# A nanobody against a HicB-like antitoxin

A loop phenylalanine is the most distinctive residue of this site, offering its ring to the binder next to a stretch of backbone available for hydrogen bonding. Nearby, a helix presents hydrophobic side chains followed by acidic ones. The target is a bacterial HicB-like antitoxin domain-containing protein, and the binder is a 122-residue nanobody.

Target sequence: MHRVNSHYTIIIQWSDEDDCFVVSFPEWGEFCHTHGDTYEEALKNAQEVLEMLIETSLENGEPLPEPQTLGKSRKVA

Starting nanobody: QVQLVESGGGLVQPGGSLRLSCAASGRLVILLNSGAMAWFRQAPGQGLEAVATISGYLGTTYYADSVKGRFTISRDNSKNTLYLQMNSLRAEDTAVYYCAALSPLNPNPLYWGQGTLVTVSS

Predicted starting complex, target first:
Amino acid sequence: MHRVNSHYTIIIQWSDEDDCFVVSFPEWGEFCHTHGDTYEEALKNAQEVLEMLIETSLENGEPLPEPQTLGKSRKVA
Amino acid sequence: QVQLVESGGGLVQPGGSLRLSCAASGRLVILLNSGAMAWFRQAPGQGLEAVATISGYLGTTYYADSVKGRFTISRDNSKNTLYLQMNSLRAEDTAVYYCAALSPLNPNPLYWGQGTLVTVSS
């Protein structure tokens, strides 16, 4: 049993230049992207990339980034 | 099983060209197609040198000054293959060349191929 519950952000944006949806992973930096011709394909590919990112980090002893969840940063000044 | 396998090395005369290939298998296919990949080299009696890096969907590249203008890193997602095109080769380019997959969080190599030898000699 090695599934990690994760609440990582997936951003899916249309690219006019590439004529497809491009996916980015803000908690994981700028090195990894994927894409798809539809929202469904882009999301499926994004989930596969996230699983690979988590597994790679765990296998190599790298700490997982903290998910950027809504409401976590709310503070009263 | 996850592997990176380099090929295309060999003996070449100064001024010649070679194209190195790196084939990914298993989950490294996702890293090759979606993440950051690099070529490193190690000349006889020398340390490991980063030669070229390609990262992200846009294919942003970086080259060591010693190879800039002569080497081109690229990838073909339809073949799950990373390439290093080496032109205008010099004797000092003689080295074992390694394909590497970099950490998703930083530019540190996590997975390596076995290497392919390039010898530049008359």

Every structure and effect on binding here comes from computation, not experiment. Numbering is sequential along each chain and follows no antibody scheme. Each mutant is made from the best design so far, the template, and compared with it.

## Around the target's loop phenylalanine

P107L replaces a CDR3 proline that only grazes target F31. The mutant is a keeper, predicted to bind better, and becomes the template. Leucine rests against target F31, and binder P104 shifts from target W28 to F31 and C32, while binder S103 loses its hydrogen bond to target E62. Fuller burial of the ring probably outweighs the losses.

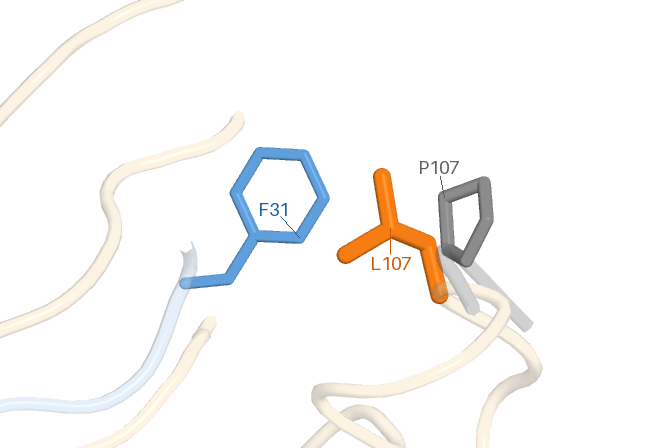
P107L beside target F31, with the old side chain gray, the new one orange and target residues blue. Each close-up shows one of several predicted models, with close polar atoms joined by dashes; the text goes by what most predictions agree on, which may be fewer bonds.

L31F+A36P+L58F changes a leucine lying on target M52, an alanine now barely reaching target F31, and a CDR2 leucine with no steady partner. Modelled binding is stronger than the template's, so all three are carried forward. Binder F31 stays on target M52, P36 packs against target F31, and F58 meets target H33. Added hydrophobic contact may explain the gain, though no single replacement can be credited.

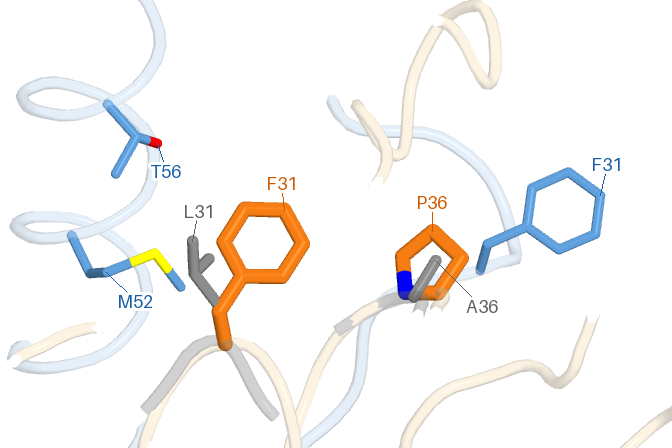
L31F and A36P with target F31, M52 and T56.

## The CDR2 edge

F58L restores leucine in place of the ring touching target H33. Predicted affinity about equals the template's, and F58 stays. The H33 contact disappears, while binder G56 makes a backbone hydrogen bond with target F31 and binder Y111 packs against target E59. The ring at 58 therefore seems dispensable.

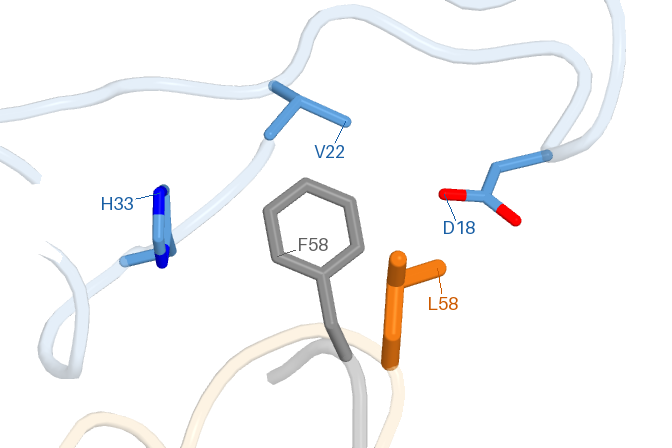
F58L with target D18, V22 and H33.

F58V trades that same ring for a small, branched side chain. The prediction is no gain, no loss. Valine finds no lasting partner, but the same G56 and Y111 contacts appear, and binder S55 returns to target F31. Small adjustments elsewhere plausibly compensate.

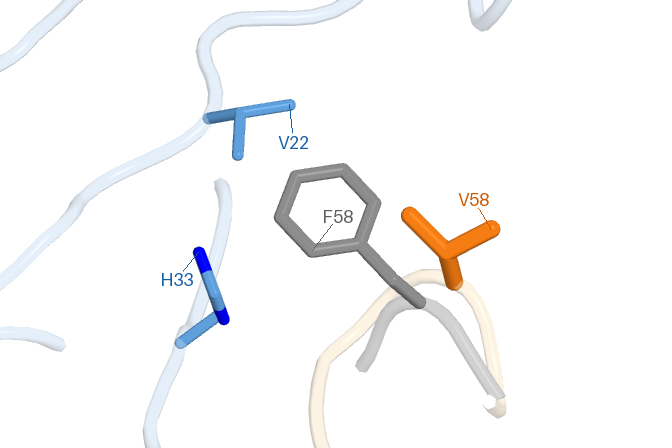
F58V with target V22 and H33.

## CDR1 and the target helix

F31K+A36P's successor position is altered alongside two others in F31K+P36I+G56F: binder F31 lies on target M52, while P36 covers and G56 skims target F31. Computed binding is far weaker than the template's. The mutant cannot be placed reliably, so there are no contacts to interpret. A charge beside methionine or crowding around the target's loop could each contribute.

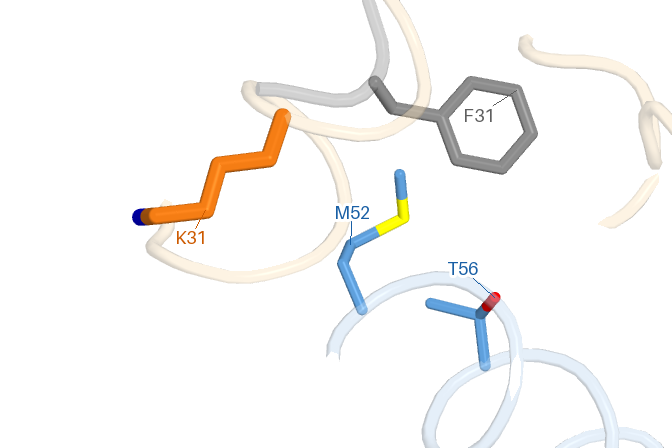
F31K, with the mutant laid onto the earlier design's pose, near target M52 and T56.

R27H replaces the arginine that forms a salt bridge with target E55. Expected affinity trails the template's. Histidine only brushes target M52, T56 and E59; shorter and mostly uncharged, it is probably a poor partner for this acidic stretch.

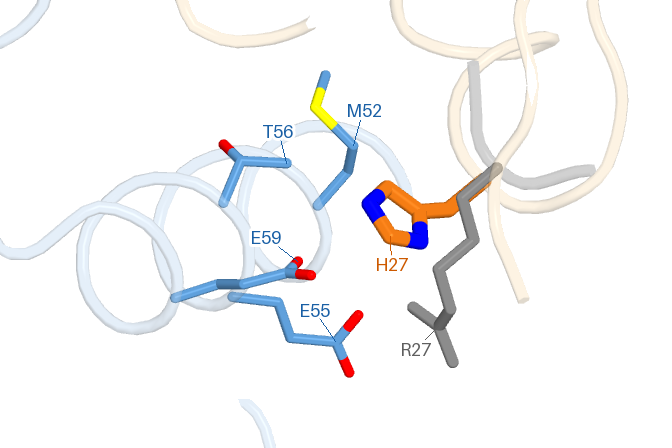
R27H with target M52, E55, T56 and E59.

I30P alters an isoleucine seated on target V49 and M52. Predicted binding neither rises nor falls appreciably, and I30 stays. Proline touches target E48 and M52, while binder L28 picks up target M52 and T56, and binder F31 reaches target L53. The loop appears able to redistribute its packing along the helix.

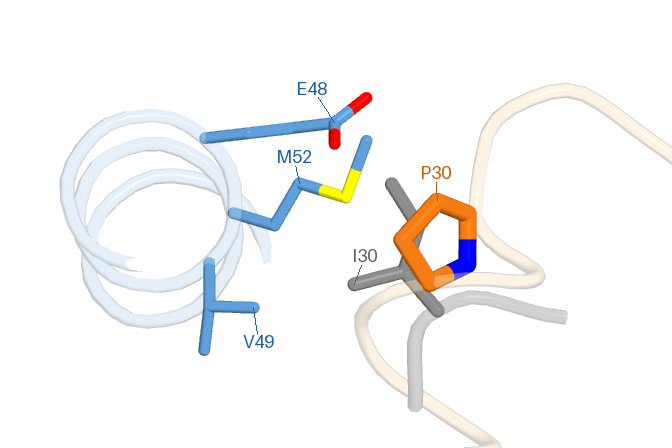
I30P with target E48, V49 and M52.

## CDR1 along the target backbone

N33F replaces an asparagine in only glancing contact with target H33. Binding is modelled as far weaker than the template's. The phenylalanine has no steady partner, and binder I30, Y57 and L107 lose their packing against target M52, D18 and F31, respectively. Such scattered losses suggest a change in loop shape or seating.

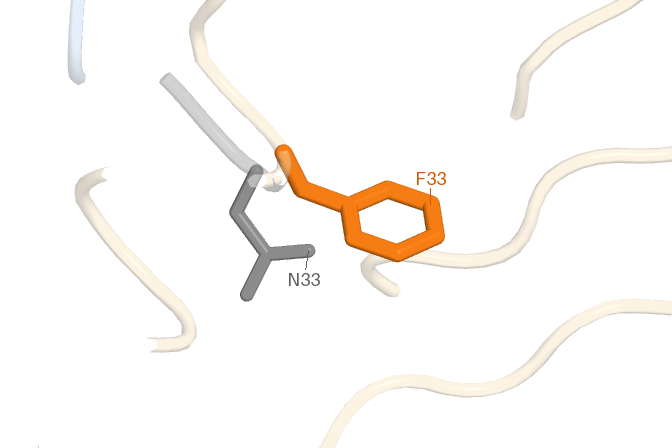
N33F, with no target residue close enough to be drawn.

S34R changes a serine that pairs backbone to backbone with target H33, makes a further hydrogen bond to that backbone, and touches target V49. Predicted affinity falls far short of the template's. Arginine keeps the V49 contact and bonds to target T34, but the H33 bonds vanish and binder I30 leaves V49. A long side chain probably keeps the backbones apart.

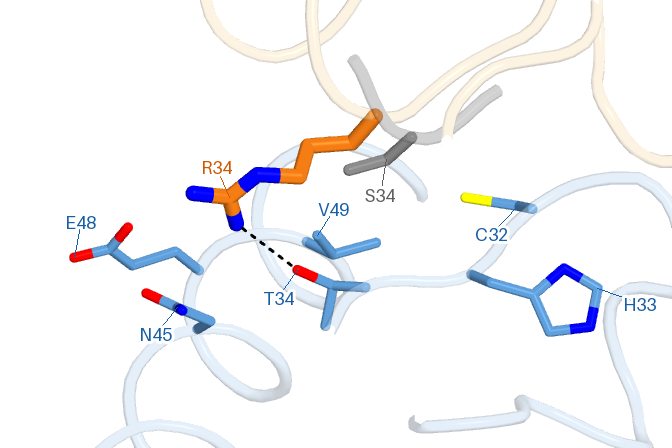
S34R among target C32, H33, T34, N45, E48 and V49.

N33S returns to the asparagine that skims target H33. No gain, no loss is predicted, and the template stands. Serine touches just as lightly, although binder R27 and Y111 add packing against target T56 and E59, respectively. The asparagine's amide seems unnecessary.

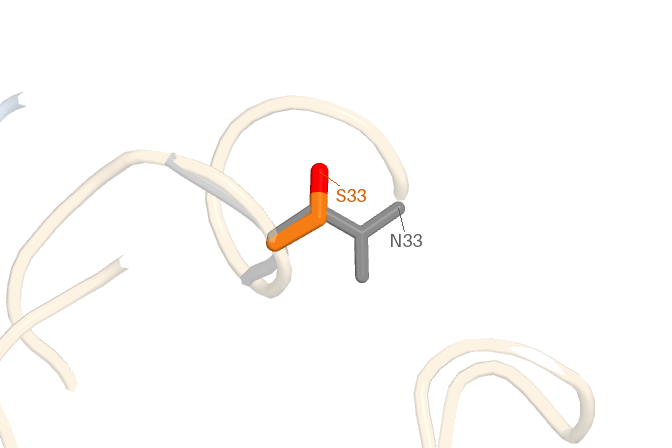
N33S, with no target residue near enough to show.

## CDR3 and the neighbouring loops

F58T+P104F changes the ring on target H33 and a proline nestled against target C32 and L53. Computed binding is much weaker than the template's, and no dependable model of the complex emerges. Since position 58 tolerates leucine and valine, bulk at 104 is the likelier cause, but threonine is untested alone.

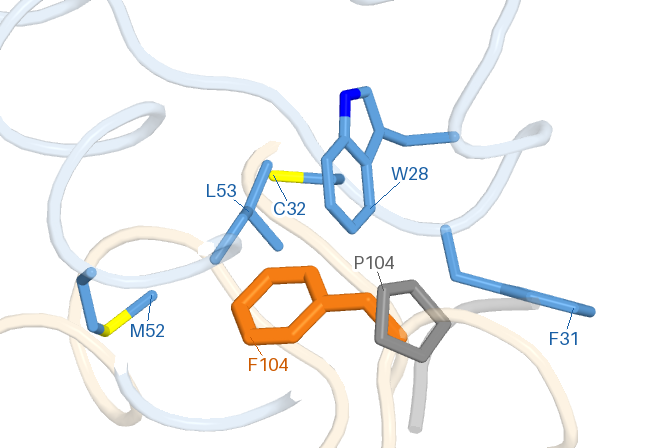
P104F with target W28, F31, C32, M52 and L53.

S34H+P104F+L110Y replaces the serine bonded to target H33, that same proline, and a leucine against target N60 and E62. Expected affinity trails the template's by a wide margin. Binder F104 and Y110 retain the old partners, and F104 adds target M52. Binder H34, however, bonds to target T34 instead of H33, and binder P36 leaves target F31. The resemblance to S34R suggests that lost backbone pairing contributes.

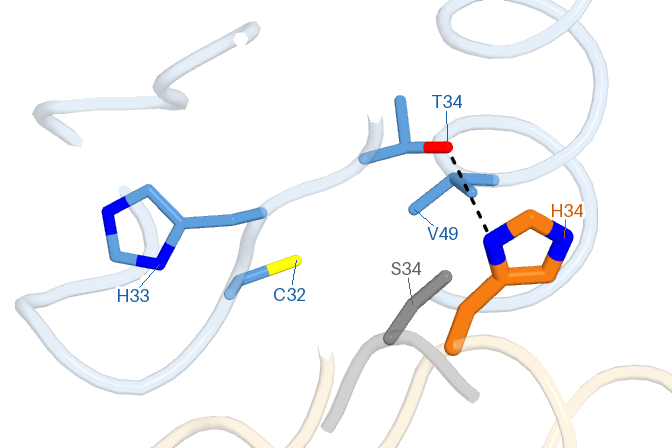
S34H with target C32, H33, T34 and V49.

G56I+L110F alters the glycine skimming target F31 and the leucine on target N60 and E62. This is one to drop, predicted to bind far worse. Binder F110 extends its packing to target T56 and S57, but I56 has no stable contact and binder Y111 loses its hydrogen bond to target N60. Either isoleucine fits poorly where glycine approaches the target, or the new ring disturbs Y111, or perhaps both.

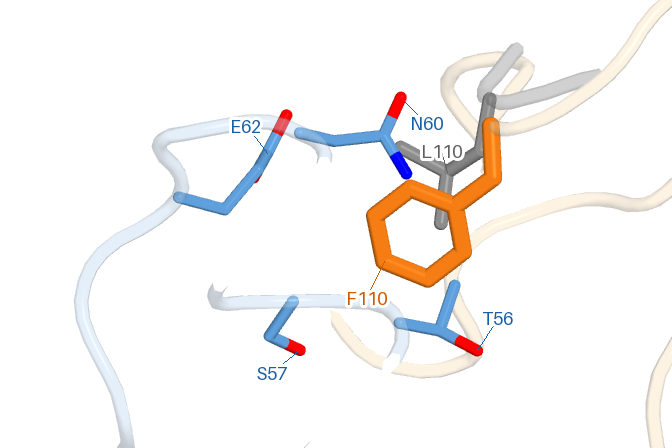
L110F with target T56, S57, N60 and E62.

S34T+Y57I+L110N changes the serine on target H33, the leucine on target N60 and E62, and a tyrosine that bonds to target D18 while lying against D18, V22, H33 and H35. Modelled binding is far weaker than the template's. Threonine preserves the backbone pairing but loses the additional hydrogen bond, and isoleucine keeps only target V22 and H33. Binder N110 bonds to target E62 as binder N106 lets go of it. Lost polar contacts at 34 and 57 are a plausible cost, though the effects cannot be separated.

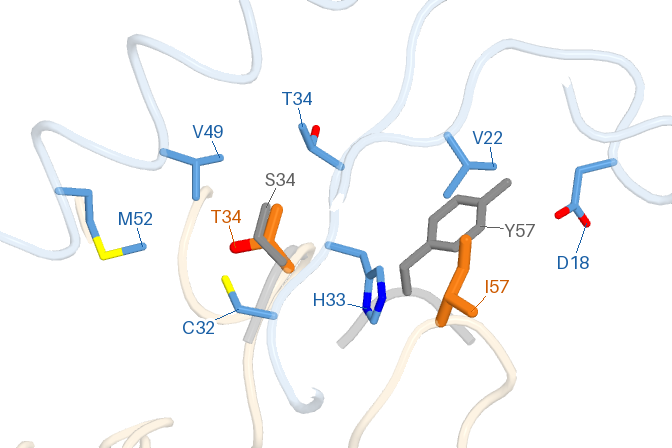
S34T and Y57I with target D18, V22, C32, H33, T34, V49 and M52.

P104V+Y111S replaces the proline on target C32 and L53 and a tyrosine that rests on target T56 and bonds to E59 and N60. Predicted affinity trails the template's. Valine keeps proline's partners and adds target W28, whereas serine makes no steady contact. Losing the tyrosine's reach to the helix is the more likely explanation.

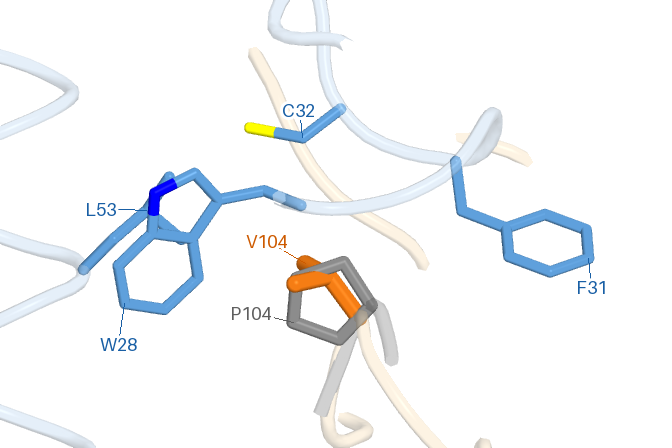
P104V with target W28, F31, C32 and L53.

## The middle of CDR1

F31L+N33H changes the binder phenylalanine on target M52 and the asparagine grazing target H33. It is a keeper, predicted to bind better, and becomes the template. Leucine still covers M52, and the new histidine has no steady target contact. Binder R27 adds packing against target M52, and G56 pairs with the backbone of target F31. The replaced residues' own contacts do not explain the gain, which may reflect how the loop sits.

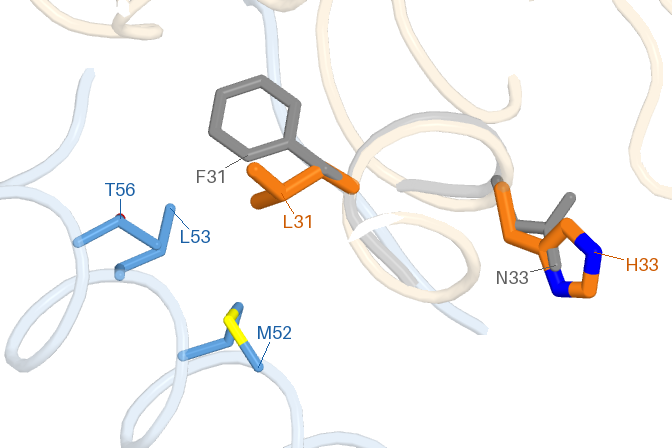
F31L and N33H with target M52, L53 and T56.

## The whole interface

The best design overall is N33H+A36P+L58F+P107L relative to the start. It is predicted to bind far better than the starting nanobody, with moderate confidence in the modelled interface.

Final nanobody: QVQLVESGGGLVQPGGSLRLSCAASGRLVILLHSGPMAWFRQAPGQGLEAVATISGYFGTTYYADSVKGRFTISRDNSKNTLYLQMNSLRAEDTAVYYCAALSPLNLNPLYWGQGTLVTVSS

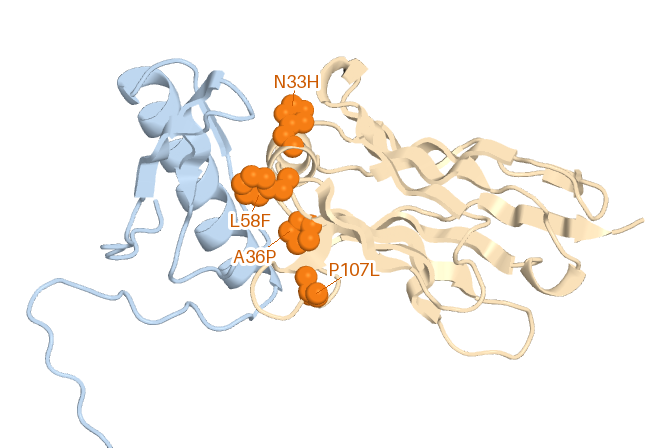
The final complex, with the target pale blue, the binder pale orange and side chains that differ from the start as orange spheres.

The predictions favor a binder that surrounds target F31 with hydrophobic side chains, here L107 and P36, and keeps glycine at 56 close to its backbone. They also favor a small serine at binder 34, bonded to the backbone of target H33, and a tyrosine at 57 reaching target D18.

Along the target helix, the preferred binder offers aliphatic residues at 30 and 31 for the V49 and M52 patch, compact P104 for L53, arginine at 27 for E55 and E59, and tyrosine at 111 for E59 and N60. Binder position 58 accepts several hydrophobic side chains, and 30 tolerates proline.

The predictions argue against arginine at binder 34, phenylalanine at 33, and giving up the salt bridge at 27. Other replacements at 34, bulk at 56 or 104, and loss of the tyrosine at 57 or 111 also look unfavorable, though that evidence comes only from combined replacements.